User: The target is a barstar (barnase inhibitor) domain-containing protein from Acinetobacter.

Target sequence: MPLLHDFVLLNKNEFSYDDCCELVGKVSYDVSIHDDLIVYFNDFLKWIPTYNPSLKVWHTGLNYYGVTVIDGDGAKEAFQLFSSLVNVLKLSPKVLTLTGAYTFVHAYDDVIDPNENVDRILRETAGYEKIIMQKSDVIGQFKILAELMQKIIHSNNSLYVLHLGI

Starting minibinder: SREERARFRQLIRAFVETDDLDELKELFEDIMDEIDRRDFEEPGMDGEESKRKVRNRFYLLYRALRAGRRPPGFNFFRFFR

Structure prediction before any mutation:
Amino acid sequence: MPLLHDFVLLNKNEFSYDDCCELVGKVSYDVSIHDDLIVYFNDFLKWIPTYNPSLKVWHTGLNYYGVTVIDGDGAKEAFQLFSSLVNVLKLSPKVLTLTGAYTFVHAYDDVIDPNENVDRILRETAGYEKIIMQKSDVIGQFKILAELMQKIIHSNNSLYVLHLGI
Amino acid sequence: SREERARFRQLIRAFVETDDLDELKELFEDIMDEIDRRDFEEPGMDGEESKRKVRNRFYLLYRALRAGRRPPGFNFFRFFR
Repeated sequence: MPLLHDFVLLNKNEFSYDDCCELVGKVSYDVSIHDDLIVYFNDFLKWIPTYNPSLKVWHTGLNYYGVTVIDGDGAKEAFQLFSSLVNVLKLSPKVLTLTGAYTFVHAYDDVIDPNENVDRILRETAGYEKIIMQKSDVIGQFKILAELMQKIIHSNNSLYVLHLGI
Repeated sequence: SREERARFRQLIRAFVETDDLDELKELFEDIMDEIDRRDFEEPGMDGEESKRKVRNRFYLLYRALRAGRRPPGFNFFRFFR
């Protein structure tokens, strides 16, 4: 089961920011993005102005374990970002290969009680993740995201995108 | 399905927000079992990568709770990094 982020376009008049969290599991999503891509591009995604409807605060970037609102305050930046990523990704081979995060890999059975050896295990198992995906799938997903942002921009701020983290 | 992803998100949310070491371990095993179940039903899913990510998060949460610190999930300000 892959870890996915889901995105859906919503109307403020039908689902206020206070009510949108109730939609988890109840609506069809417009696009789902593999977590590897969200993590890989996070340094750029964190420039997007966003709203956290659970905490009722404005911030930047996606809420990894929660829900995020992208509305007219952030849609222009998000549109430019996703459109630019589509253009960059067009340069890649048919099979997209990215060097992912420097992270820790450990056999699960060695850490039934991880507290005694966690630091050593982390030091000994660290490496770079290898991300392998079909170029056409990734470009198609980012095109849909860019299209959703454009709809927000042209809606005179009546629409927003709800992001659901892992 | 949408319902299965929503249930998985609920498990993940509880896992990152718990302040109880025994509950953390139980939720970790529940999440790992759910990933394995889905991999069996839908061959070709990227379940081993998902398990690695959950395992790495488990280590961080376990370490924080053992040290008497609040886990990252209790402080929602961590979601804004």

Reply: All structures and binding changes discussed here come from computation, not from lab measurements.

User: Tell me plainly whether F28W+N56M helps or harms binding.

Reply: It harms predicted binding, so the starting design stays. The binder's N56, in helix 3, hydrogen-bonds to target T103 and the backbone of F104, while binder F28 has no steady contact. The variant cannot be placed reliably on the target. Losing the asparagine's hydrogen bonds is a plausible cause, but the bulkier tryptophan may contribute.

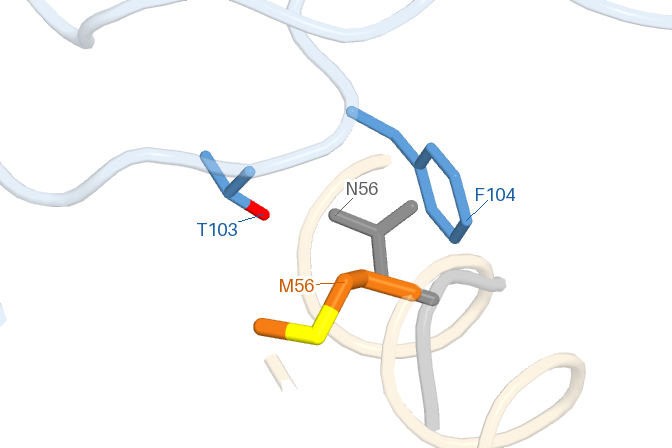
N56M beside target T103 and F104, with the old side chain gray, the new one orange and target residues blue. Dashes in these pictures mark polar contacts in a single prediction; a bond that most other predictions lack is treated as absent in the text.

User: I need a binder at least as good as the best design so far. Does F74N+F76P clear that bar?

Reply: Yes, and it is predicted to surpass it, so both mutations are kept. Neither loop phenylalanine holds a steady contact. Now the pose shifts: binder N74 hydrogen-bonds to the backbone of target L62 and Y64 and lies against N63, and both new residues rest on Y64. The amide offers hydrogen bonds and proline may stiffen the loop, though their effects can't be separated.

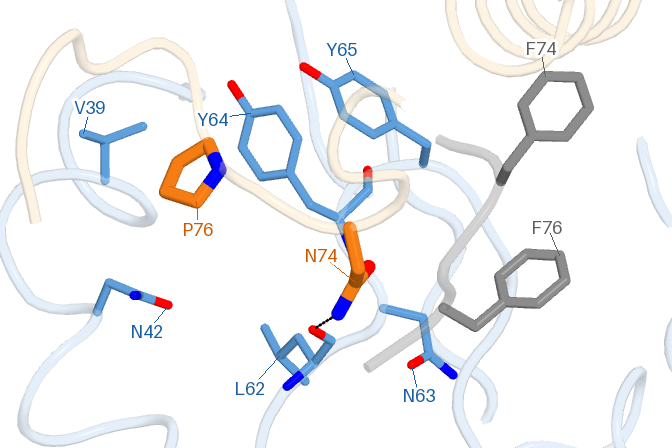
F74N+F76P near target L62, N63 and Y64, with the old binder laid onto the new pose.

User: What's the binding verdict on V16W+P76I?

Reply: Unfavorable: weaker predicted binding, and the pair is dropped. Binder V16, in helix 1, touches target Y65, and binder P76 touches target Y64. The variant has no dependable pose. Tryptophan may crowd the tyrosine, or the loop may lose its shape without proline.

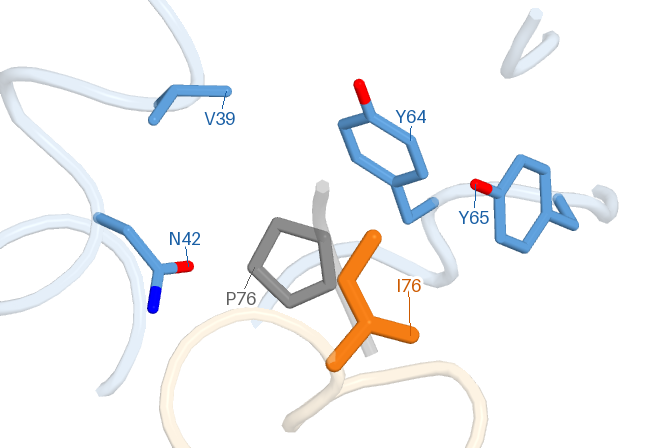
P76I near target V39, N42, Y64 and Y65.

User: Does D46H+F80V help or harm?

Reply: Neither, really, in the prediction, so it isn't kept. Binder H46 leans on target P2 just as the aspartate does. The smaller V80 loses the phenylalanine's contact with target Y102, and binder M45 leaves target M1 and P2. Those loop contacts seem dispensable here.

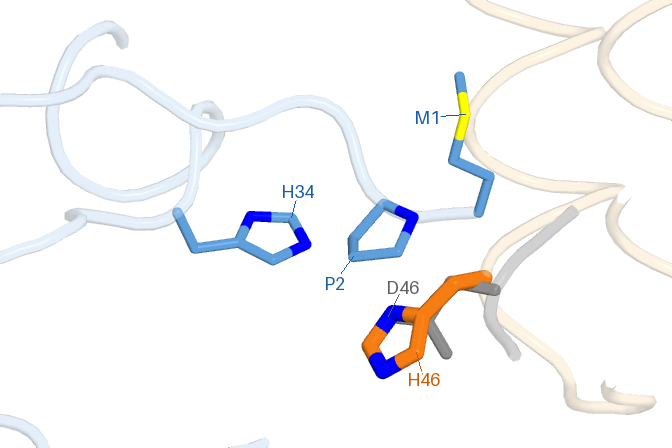
D46H beside target M1, P2 and H34.

User: Is F58R+R66P at least as good as the best design so far?

Reply: No, it is predicted to fall far short. In the binder's helix 3, F58 sits against target P114 and R66 hydrogen-bonds to target N115. The variant finds no convincing placement. A charge replacing a hydrophobic ring could be responsible, as could a proline disrupting the helix.

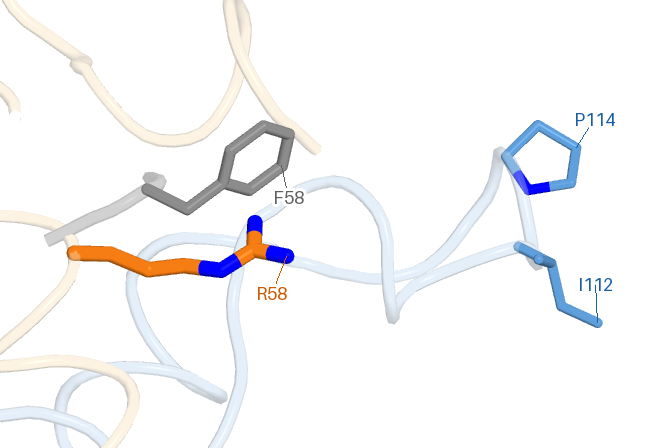
F58R near target I112 and P114.

User: What's the verdict on R2V+A6G?

Reply: Favorable: stronger predicted binding, and both mutations carry forward. In helix 1, binder R2 hydrogen-bonds to target S28 and the V27 backbone, whereas V2 nestles against target G25, K26, V27 and Y29. Binder A6 rests on target V24, which G6 only grazes.

Binder R9 also gains packing against target D6, V24 and G165, while helix 3 loses contacts with target P114 and F104. Together, the smaller side chains may let helix 1 settle more snugly.

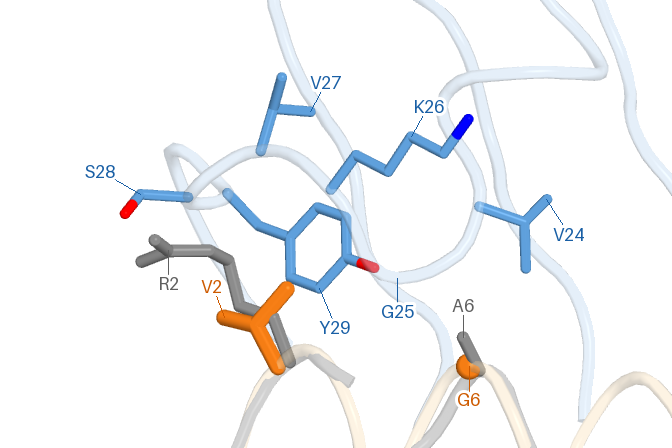
R2V+A6G along the target stretch from V24 to Y29.

User: Plainly, does G47S+K53Q help or harm?

Reply: It harms predicted binding severely and is discarded. Binder K53, in helix 3, lies on target L3 and forms salt bridges with D35 and D36, while binder G47 just brushes target M1. No reliable pose emerges for the variant. Neutral glutamine cannot replace those salt bridges, a likely cause, although the serine's effect isn't isolated.

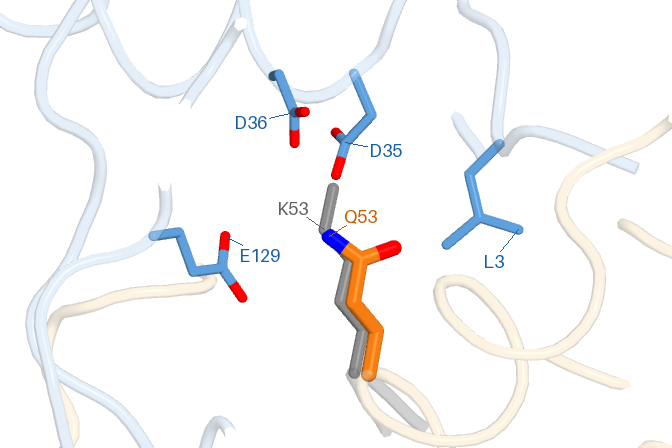
K53Q among target L3, D35, D36 and E129.

User: Does F77L hold up against the best design so far?

Reply: Yes, it matches it in predicted binding, but without a gain F77 stays. That loop phenylalanine contacts target V39 and N42, while leucine has no steady partner. Binder N74 also loses a hydrogen bond to the target's Y65 backbone, and binder Y59 gains contact with target F104, which may compensate.

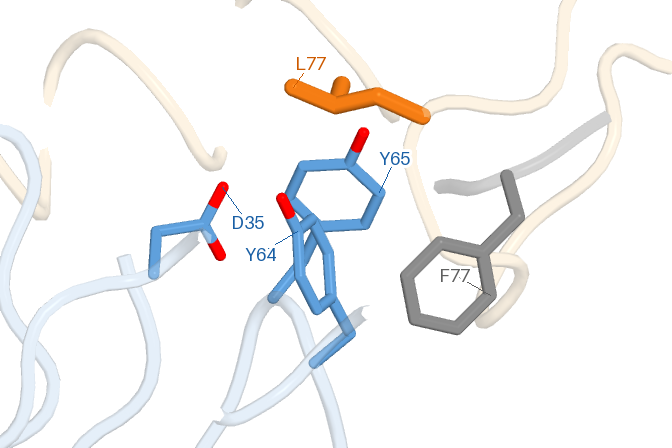
F77L near target D35, Y64 and Y65, with the old binder laid onto the new pose.

User: What's the binding verdict on V2M+Y59F?

Reply: Indifferent: no real predicted change, so neither is adopted. Binder M2 covers the same target loop as valine, now at G25, V27 and S28. Binder Y59 hydrogen-bonds to the target's E116 backbone and touches V118; lacking the hydroxyl, F59 lies against target F104 and P114 instead. It looks like an even trade.

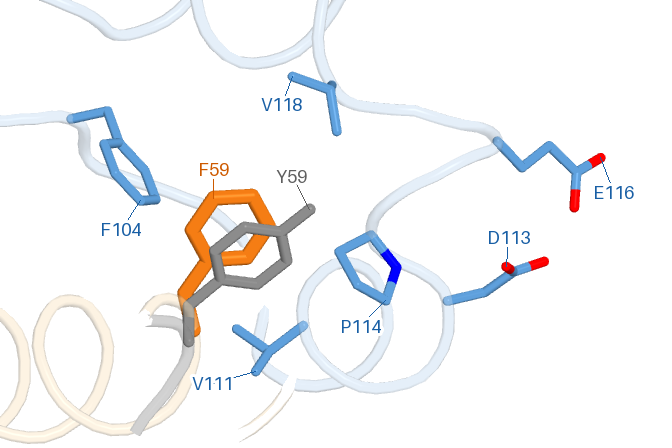
Y59F near target F104, P114, E116 and V118.

User: Tell me whether R9Y helps or harms.

Reply: Neither, as modelled, and R9 stays. This helix 1 arginine forms a salt bridge with target D6 and hydrogen-bonds to the backbone of L4, L164 and G165. Tyrosine instead packs against target V24, G66, V67 and L164. Binder R5 gives up target S32 and takes over the bonds to L4 and G165, which may cushion the loss.

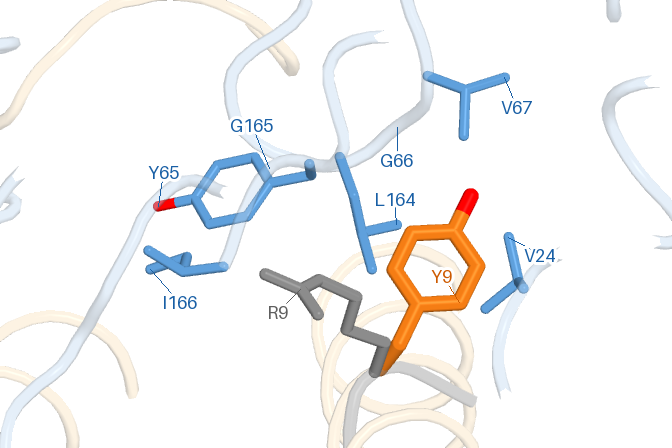
R9Y among target V24, G66, V67, L164 and G165.

User: I need to at least match the best design so far. Does D46M+S50F+F80L do that?

Reply: No, its predicted binding falls far short. Binder S50, in helix 3, hydrogen-bonds to the target's M1 backbone and touches L3. Binder D46 only skims target M1, P2 and H34, and binder F80 now rests on target F104 and L122. The variant has no trustworthy pose. A large ring at position 50 may crowd the target's N-terminus, but any of the three could contribute.

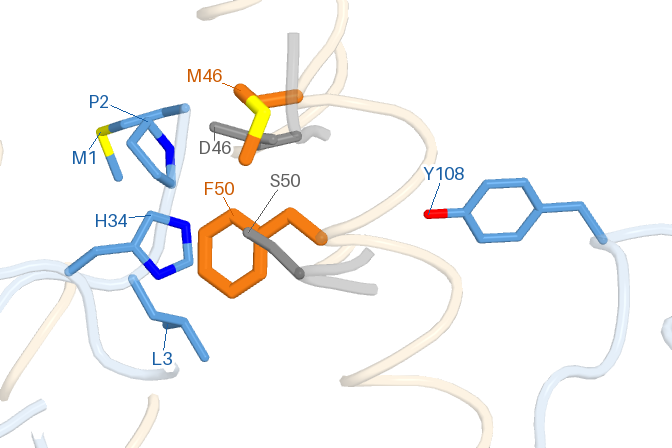
S50F and D46M near target M1, P2, L3 and H34.

User: And the verdict on I12F?

Reply: Unfavorable: much weaker predicted binding, so I12 stays. Both side chains reach from helix 1 to target Y65 and I166, and helix 3 even gains contacts with target F104, P114 and D119. The contacts don't explain the drop, though the ring may be too bulky for this spot.

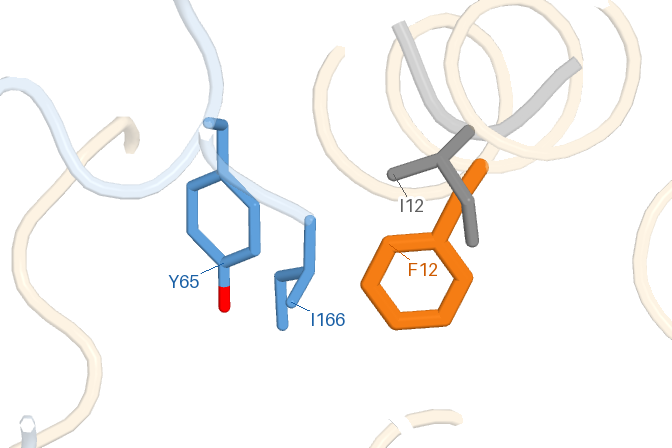
I12F beside target Y65 and I166.

User: Does R38L+Y59H help or harm binding?

Reply: Neither, really: computed binding is about level, and the pair is left behind. In the binder's loop, L38 touches target M1 as arginine does. Binder H59 swaps target E116 and V118 for packing on Y108 and a hydrogen bond to D109. The pose shifts, with binder F40 meeting target M1 as binder F8 leaves it, apparently for no net gain.

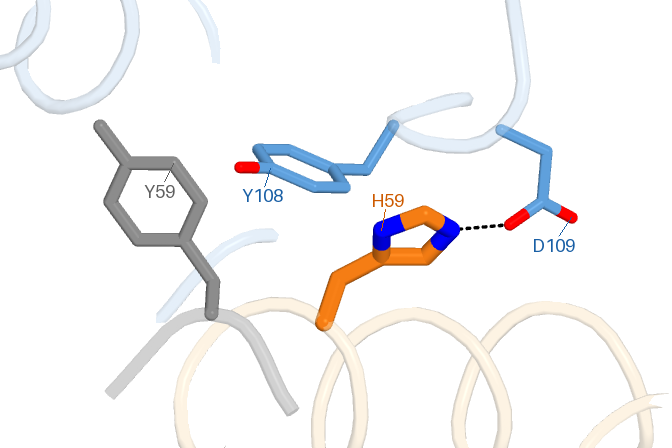
Y59H near target Y108 and D109, with the old binder laid onto the new pose.

User: Does I12V clear the bar set by the best design so far?

Reply: Yes, it is predicted to match it, though it doesn't replace it. Valine keeps the isoleucine's contacts with target Y65 and I166. Taken with I12F, this suggests that the site accepts a compact branched side chain more readily than an aromatic ring.

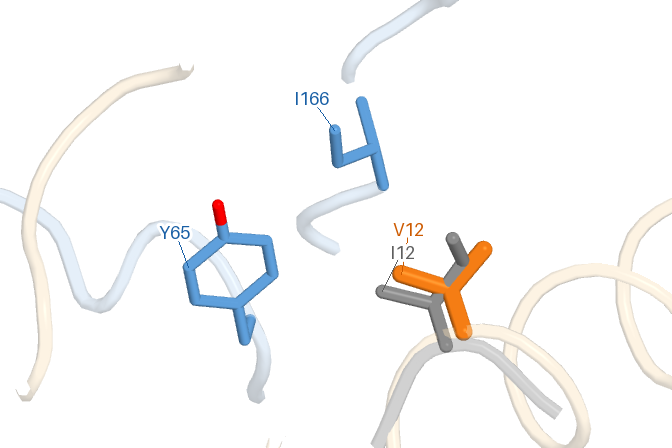
I12V beside target Y65 and I166.

User: What's the binding verdict on R38S?

Reply: Favorable: stronger predicted binding, making this the best design so far. Arginine only leans on target M1, while serine also hydrogen-bonds to its backbone. The pose shifts, bringing binder F40 onto target M1 and P2, and binder E42 into a hydrogen bond with target H34. Binder D39 loses its bond to M1, but binder E49 no longer sits near the like charge of target D36. A small polar residue may help this loop fit around the target's N-terminus.

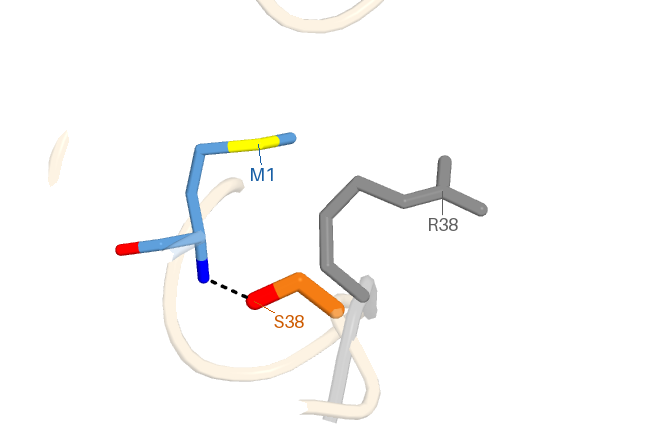
R38S beside target M1.

User: Tell me plainly whether E41T+G73L+N75E helps or harms.

Reply: It helps predicted binding, and all three loop mutations are kept. Binder G73 has no steady contact, whereas L73 lies against target Y65, with a hydrogen bond between their backbones. Binder N75 hardly reaches target V39 and N42, whereas E75 hydrogen-bonds to N42 and forms a salt bridge with K46. Binder R63 also pairs with target D119. Position 41 has no steady contact either way, so the other two seem the likelier contributors, though none is tested alone.

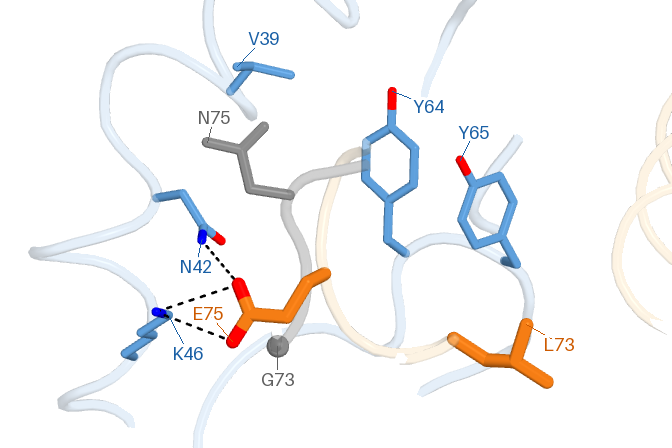
N75E and G73L near target N42, K46 and Y65.

User: Which design is best overall?

Reply: The one carrying R2V+A6G+R38S+E41T+G73L+F74N+N75E+F76P. It is predicted to bind far better than the start, with a confidently modelled interface.

Its sequence: SVEERGRFRQLIRAFVETDDLDELKELFEDIMDEIDRSDFTEPGMDGEESKRKVRNRFYLLYRALRAGRRPPLNEPFRFFR

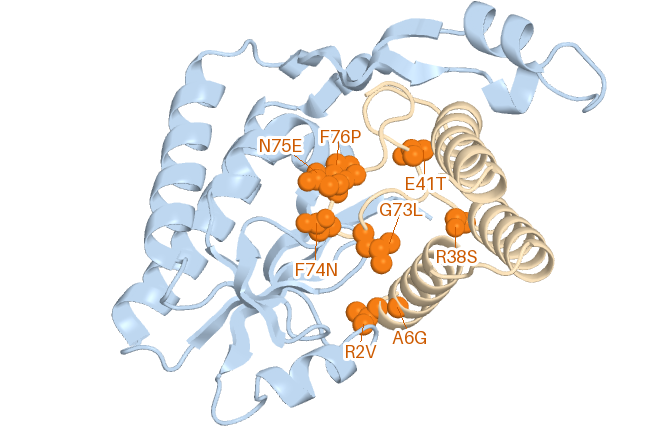
The final complex, with the target pale blue, the binder pale orange and side chains that differ from the start as orange spheres.

User: So what does this target want from a binder?

Reply: In the binder's helix 1, the predictions favor V2 with G6 against the target's V24 to Y29 loop, and isoleucine or valine at position 12 against target Y65 and I166. Binder R5 and R9 pair with target D6, although tyrosine also serves at position 9. At target M1, they favor a small hydrogen-bonding residue, S38.

In helix 3, the favored design keeps K53 and R57 against the target's acidic D35, D36 and E129 patch, and N56 bonded to the target backbone around F104 to Y108. Its C-terminal loop sets hydrophobic L73 and P76 on target Y65 and Y64, and acidic E75 beside target K46.

The clearest thing to avoid is phenylalanine at binder position 12. The predictions also disfavor variants that add bulk at 16 or 50, replace K53, N56 or P76, or combine arginine at 58 with proline at 66, though each of those warnings comes from several mutations made together.